User: The target is a CFEM domain-containing protein from Hypocreomycetidae.

Target sequence: MHLTAAIVAFCAIAVSAQDLGGLPECAKPCFIDNFPKSGCSNPNDYSCLCQSKNYIEAVTGCVVQKCQGTDLLDARQWAAEKCKAAGHPI

Starting minibinder: SAEAILRELERILREAESAEEVVERIADFPERHRARNSRRMRQFIETFKDVVRIFRRRNRKIKNKKEQKRRIERIIRNFIPLFIELIED

Folding the sequences together gives this model.
């Protein structure tokens, strides 16, 4: 039944949204697009994300290329604060 | 002046033999030039060191140190305009 399959797909999509409030706009695609490299199942699980060296390295490289000036510094600080709050300072 | 600072930064990039040397000379630059140690300058230095550390790790399979230095130089140049702004502040 088409309706049943659509409901399952919708629920899976809604669970995967990543919360990046407060992050400079130039950095948001870096976090979103590199999530598959994290090895984590939940894009809002900062305990997992902050322990993924592959994710941290990929996001950092992306941010350096996509962000300039104080946005670069603010994006790094945003990530550092998230990881500190999750118990895994970077 | 901005020109004198830029000339010194370009000299560092040209003369340094490794990414580690570039990081040390740029990180020491504010103290040598008696620049104000603002919150943004401290944030800059911390971020700069983190970024270089990450790129050194990503590039460790590259055996040619000149190529490693060139890749790091490309990244460092993204920081130069902000660094000059903070030094002159």
């Amino acid at each position: 039944m088409h309706l049943t399959a659509a409901i399952v797909a919708f629920c899976a999509i809604a669970v995967s949204a990543q919360d990046l409030g407060g992050l400079p706009e130039c950095a948001k695609p870096c976090f979103i697009d590199n999530f598959p490299k994290s090895g984590c199942s939940n894009p809002n699980d900062y305990s997992c994300l902050c322990q993924s060296k592959n994710y941290i390295e990929a996001v950092t490289g992306c941010v350096v290329q996509k962000c300039q000036g104080t946005d670069l510094l603010d994006a790094r600080q945003w990530a550092a604060e998230k990881c500190k709050a999750a118990g895994h300072p970077i | 002046s901005a020109e004198a600072i830029l000339r010194e930064l370009e000299r560092i990039l040209r003369e340094a033999e490794s990414a580690e040397e570039v990081v040390e000379r740029i990180a020491d630059f504010p103290e040598r030039h008696r620049a104000r140690n603002s919150r943004r300058m401290r944030q800059f230095i911390e971020t700069f060191k983190d970024v270089v550390r990450i790129f050194r790790r990503r590039n460790r399979k590259i055996k040619n140190k000149k190529e490693q230095k060139r890749r790091i130089e490309r990244i460092i140049r993204n920081f130069i305009p902000l660094f000059i702004e903070l030094i002159e502040d």

All structures and binding outcomes here are predictions, with no experimental measurements behind them.

Is the R40F, F44G variant a better binder than the starting design?

Reply: No, it is predicted to be a far poorer binder. Originally, binder R40 forms a salt bridge with target D74 and rests against T70, while binder F44 meets target L73. The variant has no reliable placement on the target. Losing the charge could be responsible, as could putting flexible glycine in helix 3.

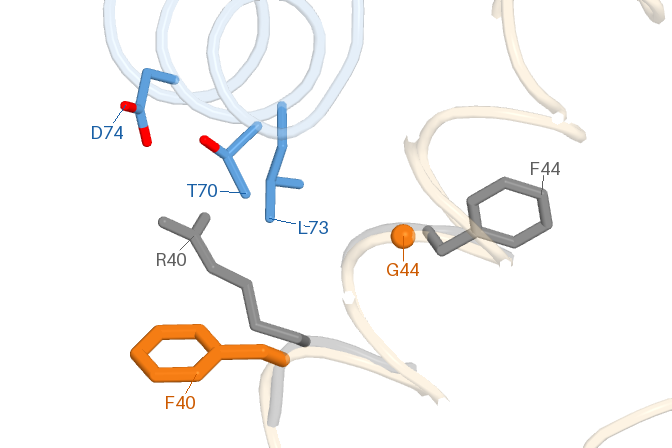
R40F and F44G, with old side chains in gray, new ones in orange, and target T70, L73 and D74 in blue. Dashes in these pictures mark polar contacts in a single prediction; a bond that most other predictions lack is treated as absent in the text.

User: Is R40E with F55N an improvement over the baseline?

Reply: No, it is a large predicted step backward, with no dependable binding geometry. Glutamate may repel target D74, while asparagine removes the binder ring that covers target G61. Glycine has no side chain, so it leaves a hollow suited to a bulky partner.

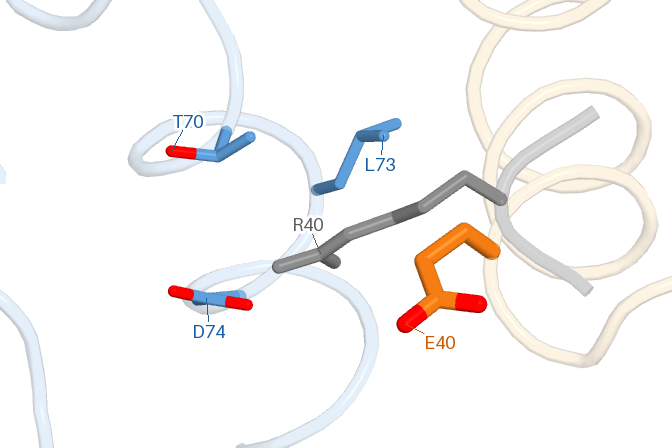
R40E beside target T70, L73 and D74.

User: Does binding rise after N78K and D89Q?

Reply: Yes, predicted binding rises. In binder helix 4, N78 only grazes target V64, whereas the longer lysine lies against it, and binder F55 also gains contact with V64. Loop position 89 has no lasting target contact either way, so K78 is the likelier contributor, though it is not tested alone. This variant becomes the baseline.

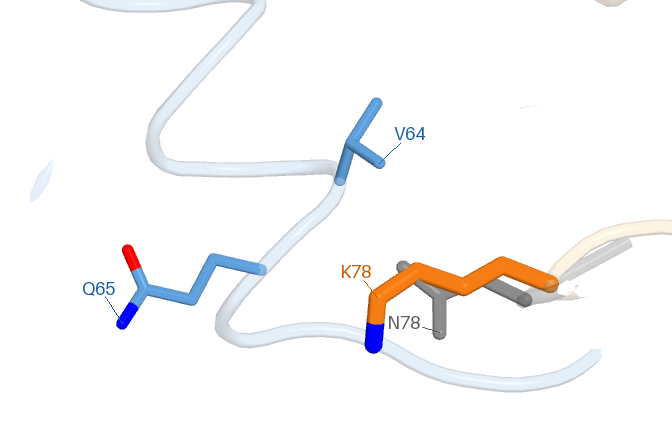
N78K beside target V64 and Q65.

User: Do T47Q and D50A make a better binder?

Reply: Yes, it is predicted to bind better. In binder helix 3, Q47 keeps threonine's contacts with target L73 and R76 and adds a hydrogen bond to R76. D50A gives up a salt bridge to that same arginine. Glutamine's longer polar side chain may compensate, but the effects cannot be separated. Both replacements join the baseline.

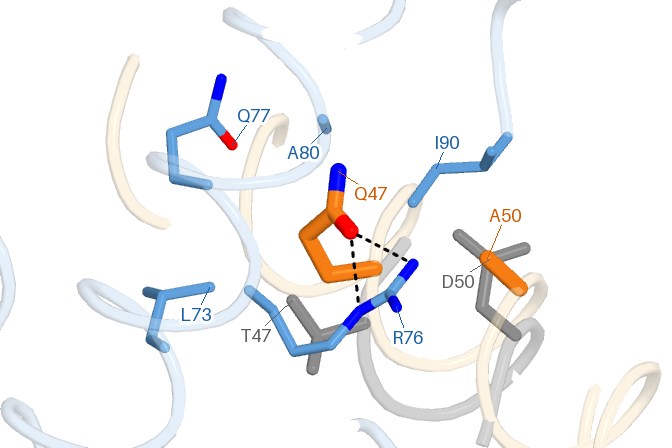
T47Q and D50A with target L73, R76, Q77, A80 and I90.

User: Is K78V with L82T an improvement?

Reply: No, it is a predicted step backward. In this baseline, binder K78 hydrogen-bonds to target Q68 and the backbone of V64 and C67, whereas valine only rests against V64. Binder L82 covers target G69, T70 and L73, while threonine reaches just G69, hydrogen-bonding to its backbone. Both shorter side chains seem to sacrifice useful reach.

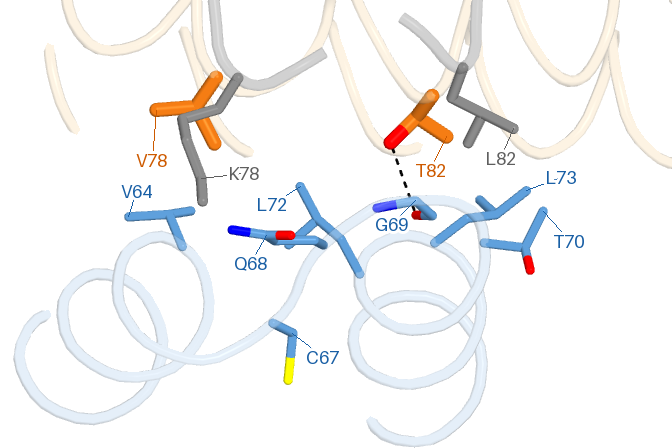
K78V and L82T with target V64, C67, Q68, G69, T70 and L73.

User: Does binding rise after R40M and R57E?

Reply: No, computed binding falls sharply, and no convincing complex emerges. Binder R40 and R57 form salt bridges with target D74 and E57, respectively. Methionine cannot keep the first, and glutamate would set like charges together at the second.

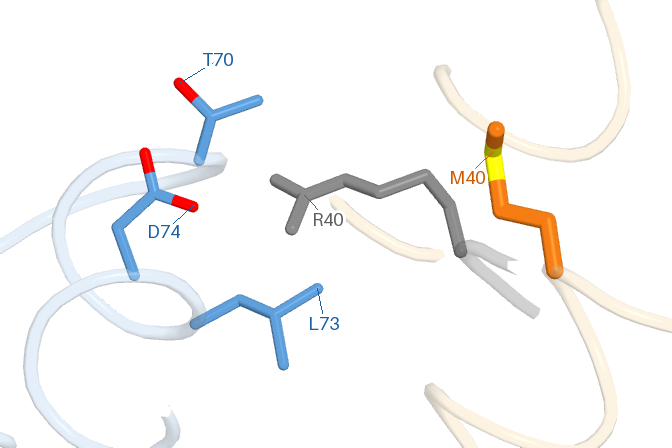
R40M, overlaid on the earlier design's pose, near target T70, L73 and D74.

User: Is the R40N, F79I variant a better binder?

Reply: No, it is predicted to be much poorer, and its placement is uncertain. Asparagine lacks the charge that pairs with target D74, and isoleucine replaces the helix 4 ring lying against target L72. Either loss could matter.

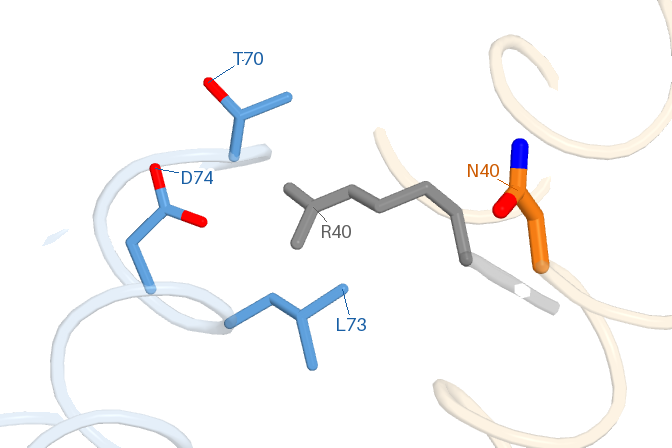
R40N, superimposed on the earlier design's pose, near target T70, L73 and D74.

User: Do F44P and L82E improve on the baseline?

Reply: No, they are a large predicted setback, leaving no trustworthy pose. Binder F44 only brushes target L73, but proline may disrupt helix 3. Glutamate would also put a charge where binder L82 fits against target G69, T70 and L73.

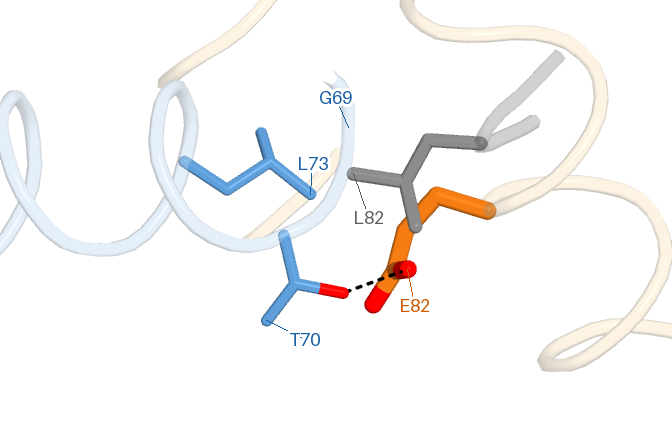
L82E beside target G69, T70 and L73.

User: Does binding rise with R40E and I54Q?

Reply: No, predicted binding drops steeply, with no well-defined docking position. The charge facing target D74 is again reversed, and a polar amide replaces binder I54, which sits against target E57 and T60. Every variant lacking R40 fares similarly, suggesting that its salt bridge matters, although each carries another replacement.

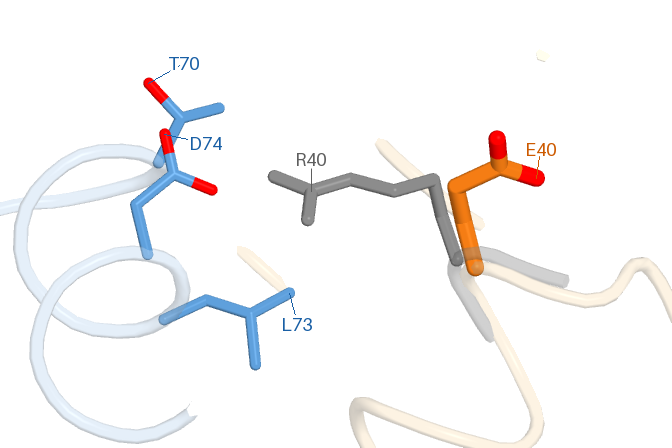
R40E, laid over the earlier design's pose, near target T70, L73 and D74.

User: Do R57Q and F79Y give a better binder?

Reply: No, the prediction is a poorer binder. Binder Q57 loses the salt bridge to target E57, though it also removes a positive charge near target K53. Binder Y79 keeps target L72 and adds V64, while binder Q47 loses its hydrogen bond to target R76. The lost polar interactions may outweigh the added packing.

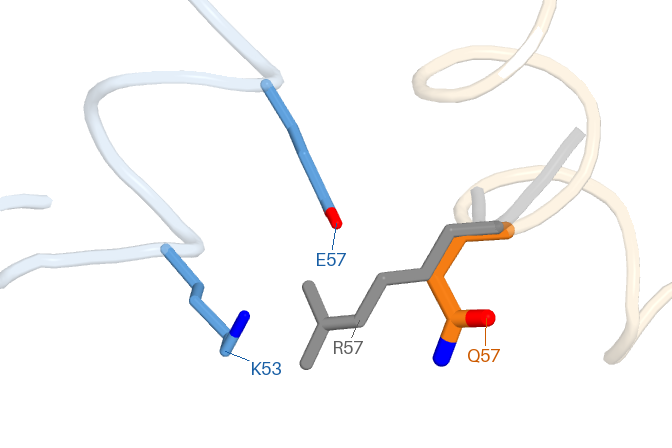
R57Q beside target K53 and E57.

User: Is F44L with F55M an improvement?

Reply: Yes, it is a predicted improvement. Binder L44, like phenylalanine, only skims target L73. Binder M55 keeps target T60 and G61 but loses V64, and binder L82 loses target L73. Flexible methionine might fit more comfortably, but the contacts do not explain the gain. Both replacements enter the baseline.

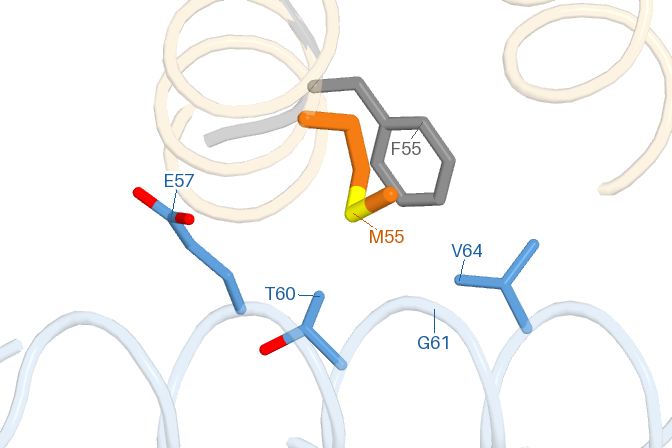
F55M with target E57, T60, G61 and V64.

User: Does binding rise after Q47L and R57Y?

Reply: No, modelled binding falls a long way. Binder L47 touches target L72 and R76, but its side chain cannot hydrogen-bond. Binder Y57 loses the salt bridge to target E57 and finds no stable contact instead. This again suggests that these positions need their polar partners.

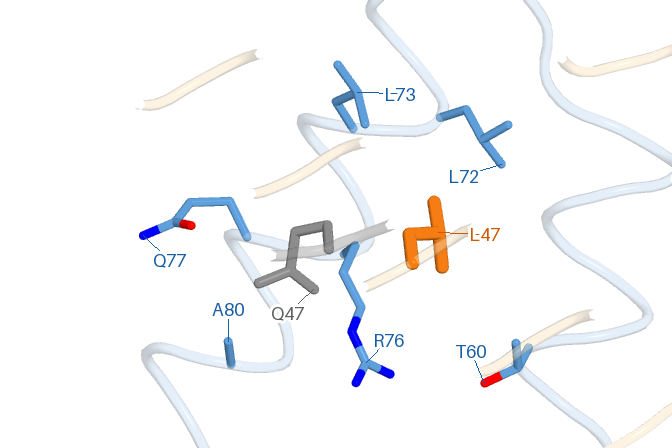
Q47L among target T60, L72, L73, R76, Q77 and A80.

User: Is the R11E, M55I variant a better binder?

Reply: No, it is expected to bind far more poorly. Binder I55 keeps target T60 but loses G61, perhaps because its branched shape fits less well. Position 11, in binder helix 1, has no persistent target contact, though reversing its charge could affect the fold.

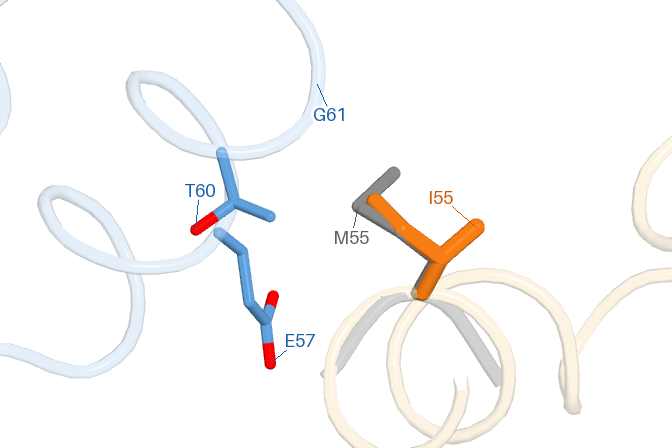
M55I beside target E57, T60 and G61.

User: Is L44F with F79H an improvement?

Reply: No, it is a major predicted step backward, and the binder's position is unresolved. F44 is tolerated in earlier baselines, so suspicion falls on binder H79, whose smaller, more polar ring may be a poor partner for target L72.

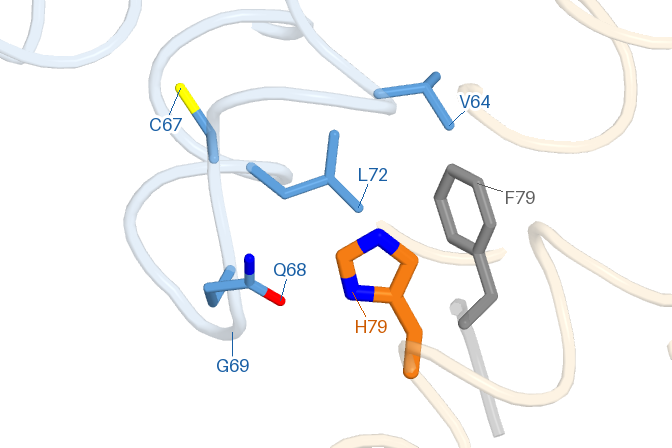
F79H, overlaid on the earlier design's pose, near target V64, C67, Q68, G69 and L72.

User: Does binding rise after K61F and L82Y?

Reply: No, predicted binding falls greatly. Binder Y82 adds contact with target L73 and hydrogen bonds to the backbone of G69 and T70, while binder position 61 stays unengaged. Elsewhere, binder R40, Q43 and V51 lose packing against target L73, Q77 and T60, respectively. Bulky tyrosine may shift the interface, but the mixed contacts do not explain so large a fall.

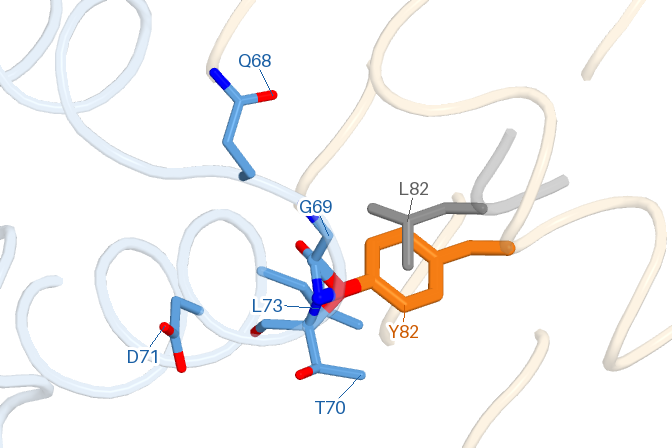
L82Y with target Q68, G69, T70, D71 and L73.

User: Do L44M and Q47Y make a better binder?

Reply: No, it is predicted to be far poorer. Binder position 44 still only grazes target L73. Binder Y47 trades target L73 for L72 and loses the hydrogen bond to R76, as leucine does, suggesting that glutamine's amide suits this spot.

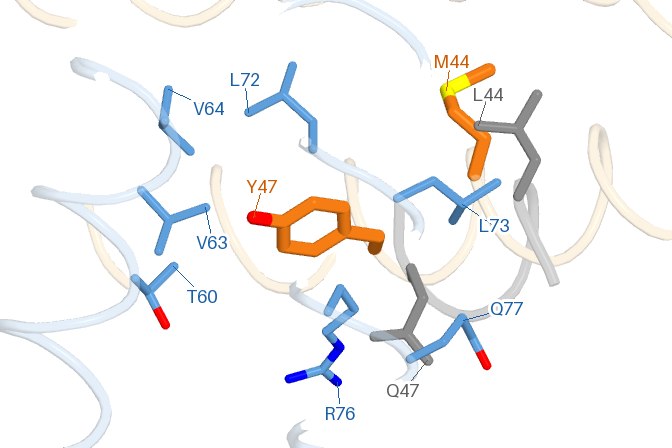
Q47Y and L44M with target V64, L72, L73, R76 and Q77.

User: Which design comes out best, and what does this target want?

Reply: The design carrying F44L, T47Q, D50A, F55M, N78K and D89Q comes out best. It is predicted to bind far better than the start, with a confidently modelled interface.

Final sequence: SAEAILRELERILREAESAEEVVERIADFPERHRARNSRRMRQLIEQFKAVVRIMRRRNRKIKNKKEQKRRIERIIRKFIPLFIELIEQ

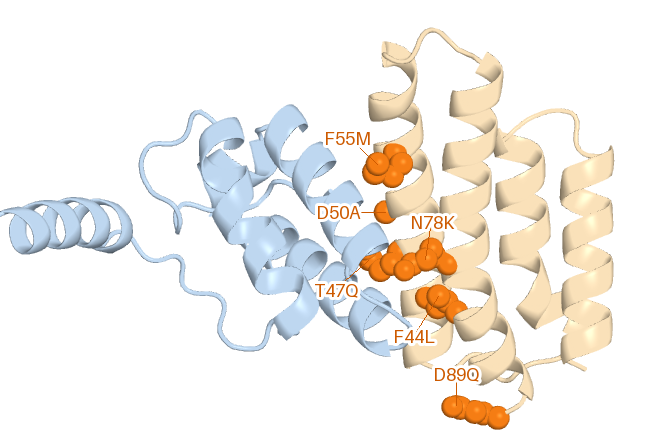
The final complex, with the target in pale blue, the binder in pale orange, and side chains that differ from the start as orange spheres.

The predictions favor arginines at binder positions 40 and 57, tying helix 3 to target D74 and E57. Between them, they favor glutamine at 47 to hydrogen-bond with target R76, and nonpolar V51, I54 and M55 around target T60, with methionine also covering G61. Binder Q43 and R58 add contacts with target Q77 and E57, respectively.

On helix 4, they favor lysine at 78, reaching target Q68 and the backbone of V64 and C67, phenylalanine at 79 against target L72, and leucine at 82 over target G69 and T70.

They disfavor replacing R40 or R57, and putting glycine or proline at 44, leucine or tyrosine at 47, polar amides at 54 or 55, or isoleucine at 55. Shorter side chains at 78 and 82 also fare worse, as do more polar ones at 79 and 82, even where they add contacts. Because the replacements come in pairs, each single-position preference remains an inference.